The starting design is a 123-residue nanobody that rests all three binding loops on its target, a four helix bundle protein from the FCB group. Every structure and outcome here is computed, with nothing measured.

Target: MNKSDFIEVLKQRTKQLAIDVIHMYDKIQKTDATRIIGRQLIRSVTSTAANYRATCIARSQKEFFSKISIVVEEADETLFWLEILKEANFASSETIDPLINETLEILKIMSKARKNAGNN

Starting nanobody: EVQLLESGGGLVQPGGSLRLSCAASGFTILIGFMSWVRQAPGKGPEWVSGIIAVFGVIYYADSVKGRFTISRDNSKNTLYLQMNSLRAEDTAVYYCARSRLGKVDSLDGIDYRGQGTLVTVSS

Backbone model:
Amino acid sequence: MNKSDFIEVLKQRTKQLAIDVIHMYDKIQKTDATRIIGRQLIRSVTSTAANYRATCIARSQKEFFSKISIVVEEADETLFWLEILKEANFASSETIDPLINETLEILKIMSKARKNAGNN
Amino acid sequence: EVQLLESGGGLVQPGGSLRLSCAASGFTILIGFMSWVRQAPGKGPEWVSGIIAVFGVIYYADSVKGRFTISRDNSKNTLYLQMNSLRAEDTAVYYCARSRLGKVDSLDGIDYRGQGTLVTVSS
Repeated sequence: MNKSDFIEVLKQRTKQLAIDVIHMYDKIQKTDATRIIGRQLIRSVTSTAANYRATCIARSQKEFFSKISIVVEEADETLFWLEILKEANFASSETIDPLINETLEILKIMSKARKNAGNN
Repeated sequence: EVQLLESGGGLVQPGGSLRLSCAASGFTILIGFMSWVRQAPGKGPEWVSGIIAVFGVIYYADSVKGRFTISRDNSKNTLYLQMNSLRAEDTAVYYCARSRLGKVDSLDGIDYRGQGTLVTVSS
């Protein structure tokens, strides 16, 4: 593949996931439970995107590993909250499964990079 | 502080092989956005291959795909370009390069380039 900008595409993917999660949350019924879950979910999914951008400007292997580890943790937390929303029946499978699937794919990519940066 | 030192160039007959090396210092190539660029006599620079090793991402220009292989050895902080089935049109000074902007599939964002190593493919 000769025209792919992997880094910029992944920046856009993580940002778009955050936007899609925000739009999904705006459309679900607001209860005490969904407000608490939603606050955590939006924090973690936006943090995933922001910390990935910070990872891209790391200047050492140690700095890269530290920052990508945060991305992995925030992506995993995002997956957890999405699963909670689905399993508690606050969002239909049609609405939430695409977000879960994209989050899982991002988590796999970031986990591979963390593993590669963590080789001692 | 950042230094890139290419080696391994020389004179080779068409169909032959060479392996270029690029010793890097001042940064770690594992997390770097690394590429090989070449410049033939009287022509502008041409991007050849790129790698983002930490993500397992590798790219090749169509003109070298299947003949050239980019790789690295993290323990030596060294980037390689294995060149097989060489042709007269591969004659160029080859440069190891680093990109600031994370682009490894073009000339964009290159912030360091070595002095180059000359590859001459001639019968």

Numbering runs sequentially along each chain, without an antibody scheme. In the binder's CDR2 loop, Phe55 nestles among target Phe6, Ile7, Phe64, Ile109 and Ala113, with binder Val54 alongside. CDR1 leans on target Ser60, Gln61 and Phe64, while CDR3 touches target Ser4 and Asp5.

## Trial 1: position 105

The Asp105→Leu mutant should bind about as well as the starting design, which stays in place. A hydrogen bond to the backbone of target Ser4 gives way to packing against target Lys3, while binder Val104 picks up target Asp5. Gains and losses apparently balance.

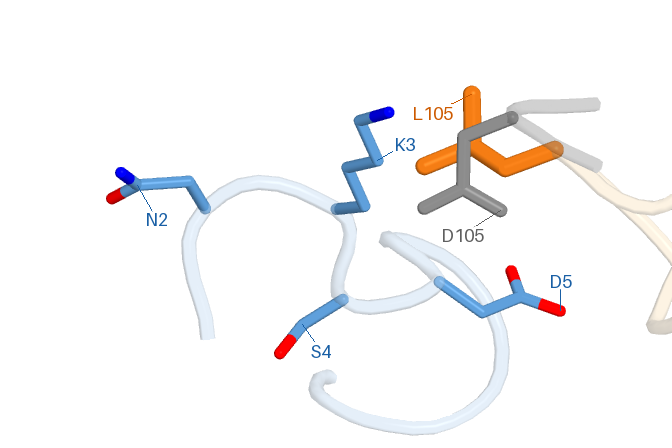
Asp105→Leu, with the old side chain gray, the new one orange, and target residues including Lys3 and Ser4 blue. In every panel, a dashed line is a polar contact in that particular model; the discussion ignores those that don't recur across predictions.

## Trial 2: positions 30, 31 and 57

For Leu30→Asp, Ile31→Leu and Val57→Ala together, we'd expect far weaker binding. The original residues touch target Ser60, Gln61, Phe64 and Phe6, and the variant cannot be placed reliably. Lost nonpolar packing is a plausible cause.

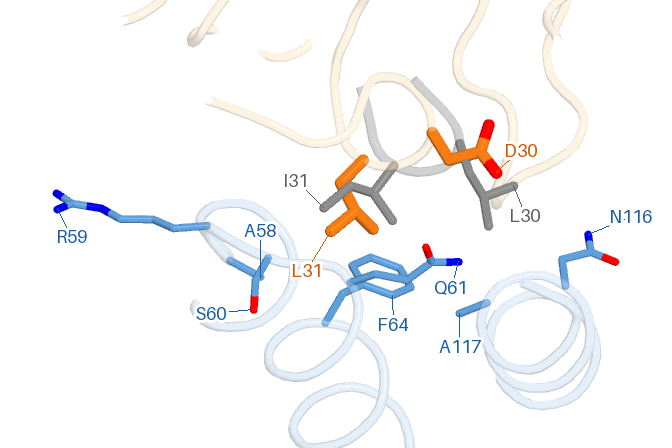
Leu30→Asp and Ile31→Leu near target Ser60, Gln61 and Phe64.

## Trial 3: positions 30 and 55

Combining Leu30→Ile and Phe55→Arg gives a much weaker predicted binder. No dependable pose emerges. Arginine probably suits the greasy patch around target Phe6 and Ile109 poorly, since burying a charge is costly, though the replacement beside target Gln61 may contribute.

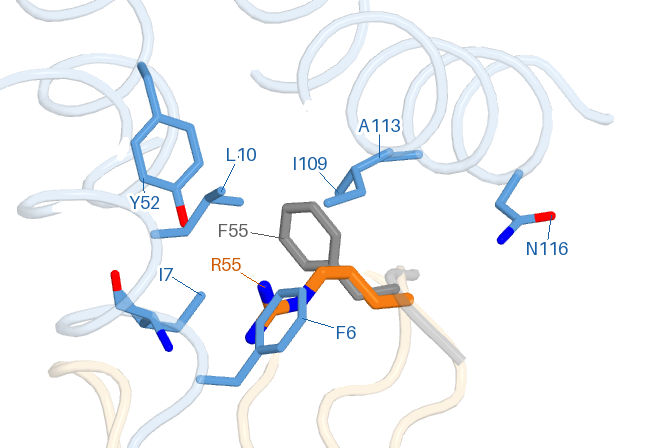
Phe55→Arg, laid onto the earlier pose, with target Phe6, Ile7 and Ile109.

## Trial 4: positions 33 and 59

Together, Phe33→His and Tyr59→Leu sharply decrease predicted affinity. The phenylalanine lies against target Ile7, and the tyrosine hydrogen-bonds to target Ser4. Histidine is more polar and leucine lacks a hydroxyl, which may explain why the variant's placement is uncertain.

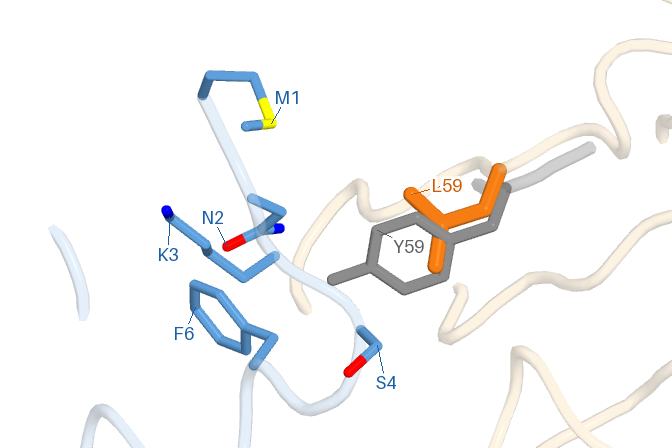
Tyr59→Leu near target Lys3, Ser4 and Phe6.

## Trial 5: positions 54 and 55

The Val54→Tyr, Phe55→Trp mutant should bind far less avidly than the starting design. It finds no convincing pose, perhaps because two enlarged side chains overcrowd the surface around target Phe64 and Ala113.

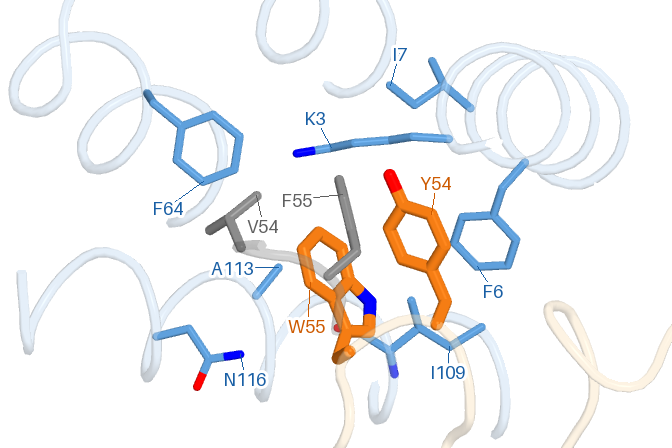
Val54→Tyr and Phe55→Trp with target Phe6, Phe64 and Ala113.

## Trial 6: positions 30 and 31

With Leu30→Ser and Ile31→Val, we'd expect much weaker binding. Both shorten side chains that rest on target Gln61, possibly thinning the packing too far, but the resulting pose is too uncertain to tell.

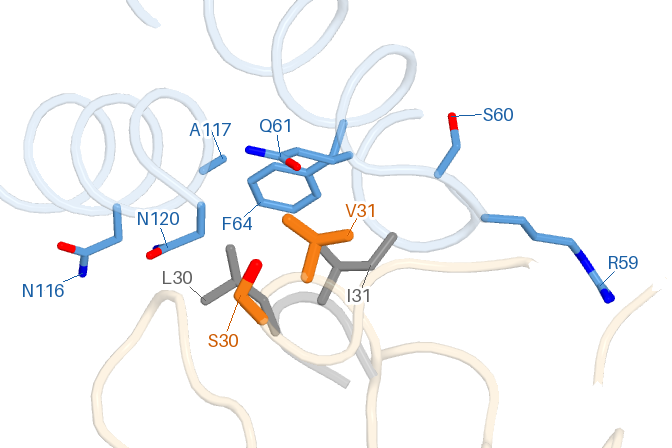
Leu30→Ser and Ile31→Val near target Gln61 and Phe64.

## Trial 7: positions 100 and 102

The variant with Arg100→Thr and Gly102→Asp is a stronger predicted binder. Neither original residue offers much contact. In a shifted pose, both newcomers meet target Ile57, and binder Asp102 forms a backbone-to-backbone hydrogen bond with target Cys56. This foothold seems to outweigh packing lost elsewhere, and the variant becomes the best design so far.

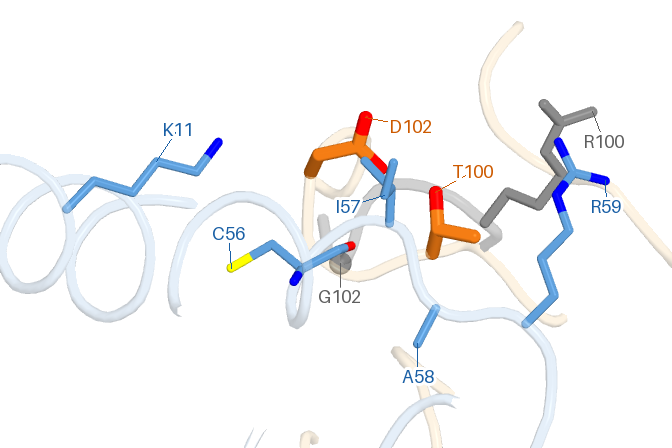
Arg100→Thr and Gly102→Asp by target Cys56 and Ile57, with the old binder laid onto the new pose.

## Trial 8: positions 98 and 101

Pairing Arg98→Asp with Leu101→Gln greatly lowers modelled affinity. In the best design so far, the arginine bonds to the backbone of target Arg59, and the leucine engages target Ile7 and Cys56. Neither successor holds a steady contact, and the pose moves, suggesting that CDR3's foothold has loosened.

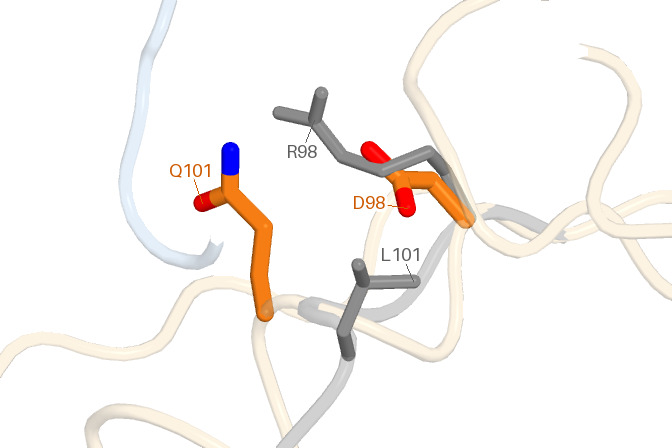
Arg98→Asp and Leu101→Gln, with the old binder laid onto the new pose and no target residue close enough to draw.

## Trial 9: positions 50 and 102

The Gly50→Ala, Asp102→Ser mutant should bind less avidly than the best design so far. Binder position 50 has no steady contact either way. As the pose shifts, serine meets target Asp5 and Ile7 instead of Cys56 and Ile57, apparently a poorer arrangement.

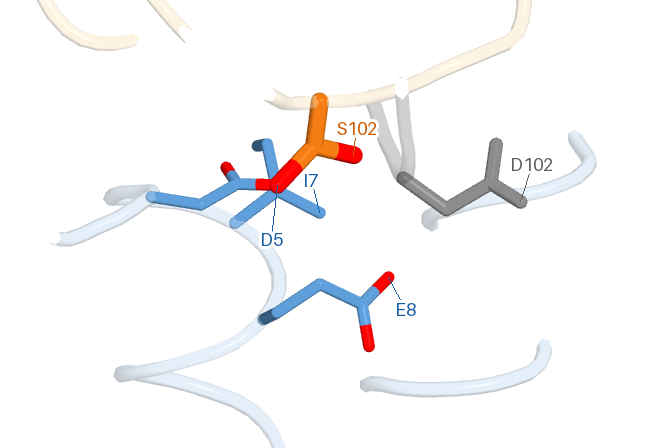
Asp102→Ser by target Asp5 and Ile7, with the old binder laid onto the new pose.

## Trial 10: positions 59 and 102

For Tyr59→Phe with Asp102→Glu, we'd expect far weaker binding. Phenylalanine packs along the target's N-terminus but loses tyrosine's hydrogen bond to the backbone of target Lys3. Glutamate gains a salt bridge to target Lys11 while approaching the target's negative Glu8. The lost bond, the repulsion or both could be responsible.

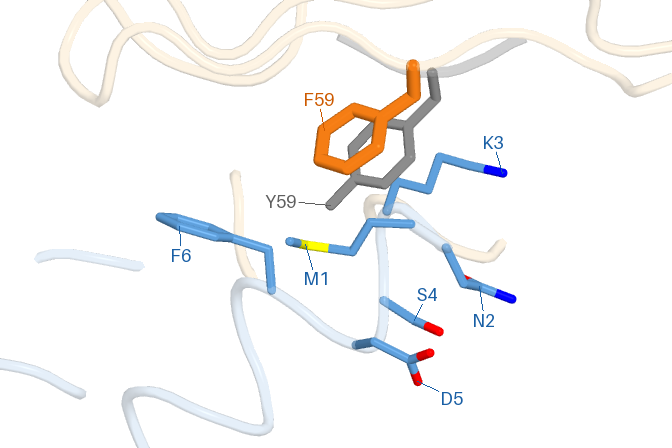
Tyr59→Phe beside target Met1, Lys3 and Phe6.

## Trial 11: positions 102 and 104

With Asp102→Tyr and Val104→Leu, the nanobody is a much weaker predicted binder. Leucine keeps valine's contact with target Ser4, but tyrosine leaves target Cys56 and Ile57 for Ile7. Binder Arg98 and Thr100 also let go, again pointing to a weakened CDR3 foothold.

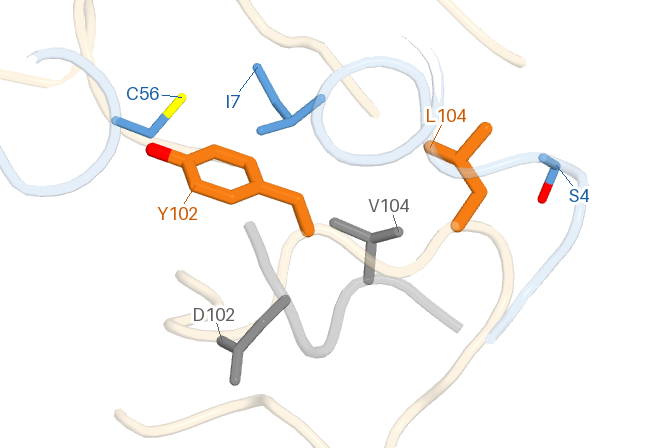
Asp102→Tyr and Val104→Leu by target Ser4, Ile7 and Cys56, with the old binder laid onto the new pose.

## Trial 12: positions 50, 59 and 100

The combination of Gly50→Ser, Tyr59→Trp and Thr100→Ser decreases computed affinity. Binder Ser50 only grazes target Lys3, and tryptophan touches that lysine without tyrosine's hydrogen bond. Binder Ser100, lacking threonine's methyl group, loses target Ile57. Either loss might matter.

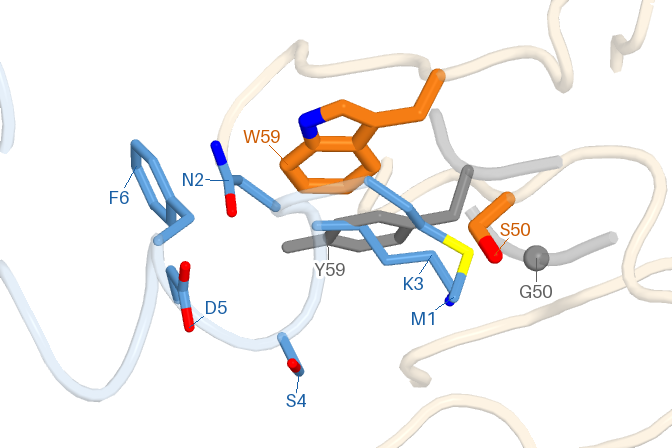
Gly50→Ser and Tyr59→Trp near target Lys3 and Phe6.

## Trial 13: positions 52 and 105

The Ile52→Leu, Asp105→Gly mutant should bind less tightly. Leucine keeps target Ile7 and adds Phe6, while glycine surrenders aspartate's hydrogen bonds to target Ser4. Since leucine is tolerated at binder position 105 in trial 1, the cost may come from having no side chain, or may depend on the newer pose.

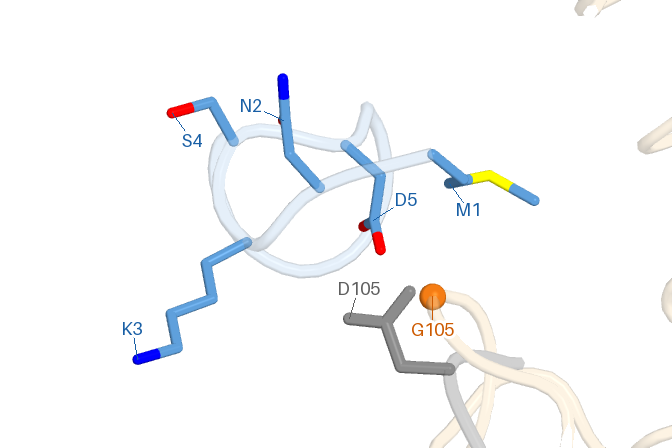
Asp105→Gly near target Met1, Asn2 and Ser4.

## Trial 14: positions 31, 101 and 105

For Ile31→Val, Leu101→Ile and Asp105→Gly, we'd expect weaker binding. Binder Ile101 preserves the contacts with target Ile7 and Cys56, but valine loses target Ser60 and glycine loses target Ser4. The recurring glycine is a suspect, though these trials do not isolate it.

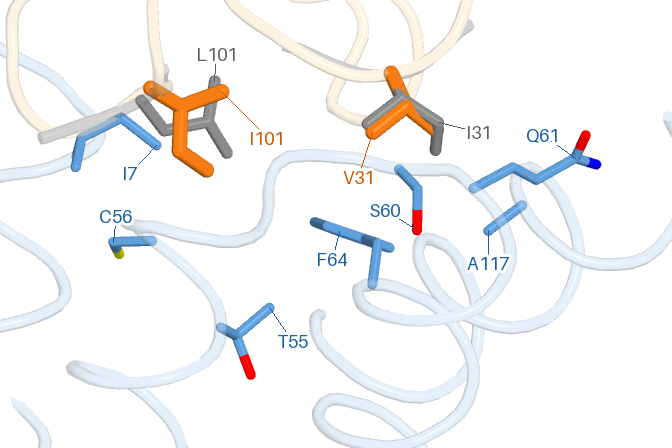
Ile31→Val and Leu101→Ile with target Ile7, Cys56 and Gln61.

## Trial 15: position 32

The Gly32→Phe variant is a stronger predicted binder. Where glycine makes no lasting contact, the ring lies against target Arg59, and binder Ile31 and Thr100 join it there. Aromatic rings pair well with arginine's flat, charged group, which may outweigh packing lost at target Lys3. This lone replacement earns the credit and is carried forward.

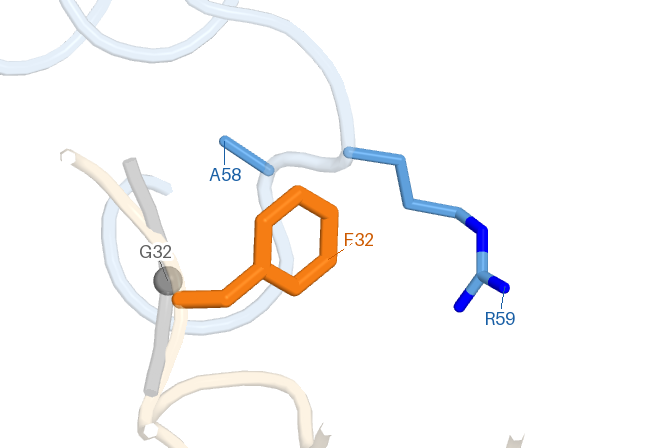
Gly32→Phe beside target Ala58 and Arg59.

## Trial 16: positions 55 and 59

Introducing Phe55→Asn and Tyr59→Glu cuts predicted affinity steeply. No trustworthy pose remains. Asparagine probably cannot cover the hydrophobic patch as phenylalanine does, and glutamate puts a negative charge where tyrosine meets the target's acidic Asp5.

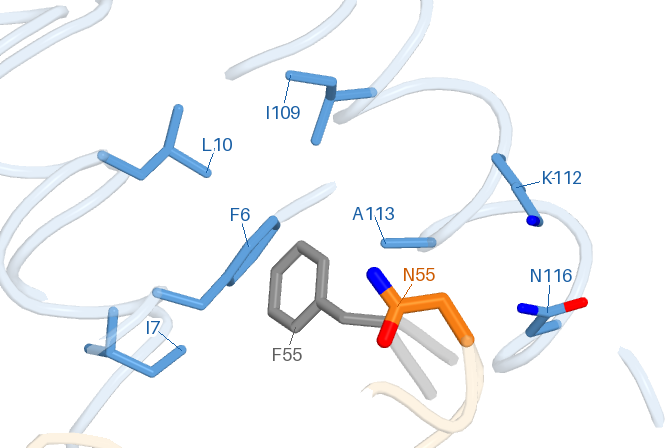
Phe55→Asn, laid onto the earlier pose, with target Phe6, Ile7 and Ile109.

## Trial 17: positions 31, 56 and 104

The Ile31→Val, Gly56→Glu, Val104→Ile mutant should bind more avidly than the best design so far. Unlike glycine, glutamate reaches the target, forming a salt bridge with its Lys112 and a hydrogen bond with its Asn116. Valine gives up target Arg59 and Ser60, while isoleucine stays on target Asp5. The new polar contacts are a plausible explanation, but the three replacements are tested, and kept, together.

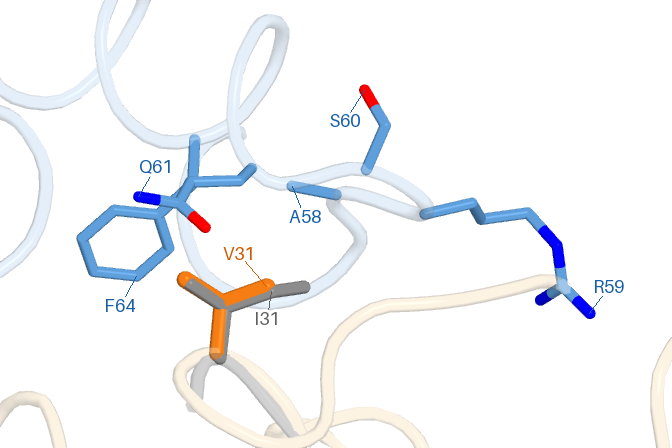
Ile31→Val near target Ser60, Gln61 and Phe64.

## Trial 18: positions 31, 32 and 33

With Val31→Ile, Phe32→Leu and Phe33→Trp, we'd expect far weaker binding. Isoleucine regains target Arg59 and Ser60, and tryptophan settles against target Lys3. Leucine, however, scarcely reaches target Arg59, and binder Thr28 loses its hydrogen bond to target Gln61. The result fits a preference for a ring at binder position 32.

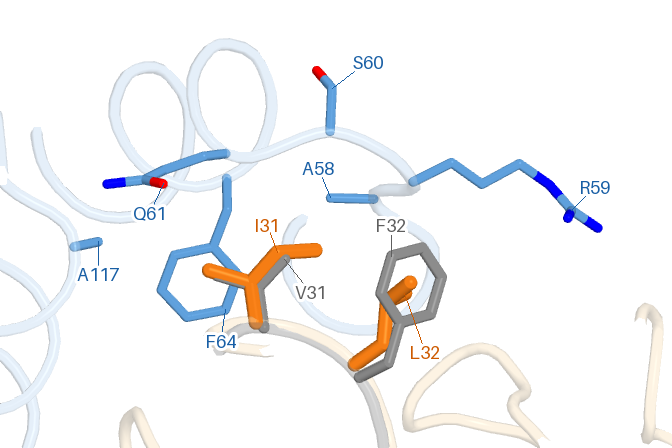
Val31→Ile and Phe32→Leu near target Arg59 and Gln61.

## What this target wants

The best design overall comes from trial 17. It has a confidently modelled interface and is predicted to bind far better than the start.

Final nanobody: EVQLLESGGGLVQPGGSLRLSCAASGFTILVFFMSWVRQAPGKGPEWVSGIIAVFEVIYYADSVKGRFTISRDNSKNTLYLQMNSLRAEDTAVYYCARSTLDKIDSLDGIDYRGQGTLVTVSS

It carries Ile31→Val, Gly32→Phe, Gly56→Glu, Arg100→Thr, Gly102→Asp and Val104→Ile.

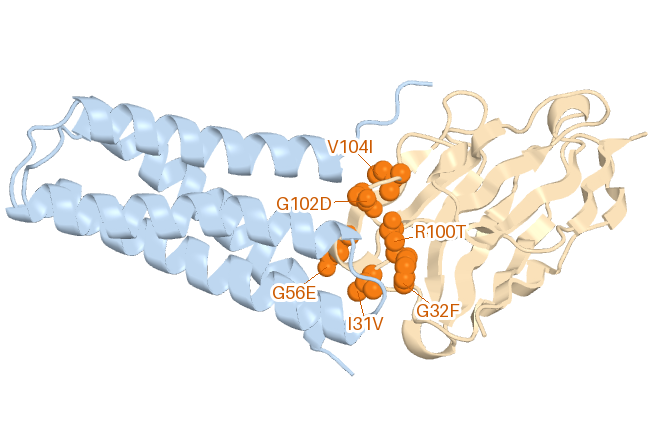
The final complex, with the target pale blue, the binder pale orange and side chains that differ from the start as orange spheres.

The predictions favor a hydrophobic center, with the binder's compact Val54 and aromatic Phe55 covering the patch around target Phe6, Ile7, Phe64 and Ala113. At its edges, they favor an aromatic ring at binder position 32 against target Arg59, an acid at binder position 56 facing target Lys112, and binder Tyr59 hydrogen-bonding to the target's N-terminal backbone. In CDR3, the small, branched Thr100, nonpolar Leu101 and short, acidic Asp102 hold the target's stretch from Cys56 to Arg59, partly through backbone hydrogen bonds.

The predictions discourage charged, polar or oversized residues in the hydrophobic center, removing the hydroxyl at binder position 59, glycine at 105, and replacements that draw CDR3 away from target Cys56 and Ile57. Most of these lessons rest on combined replacements, so the best-isolated gain is the phenylalanine at binder position 32.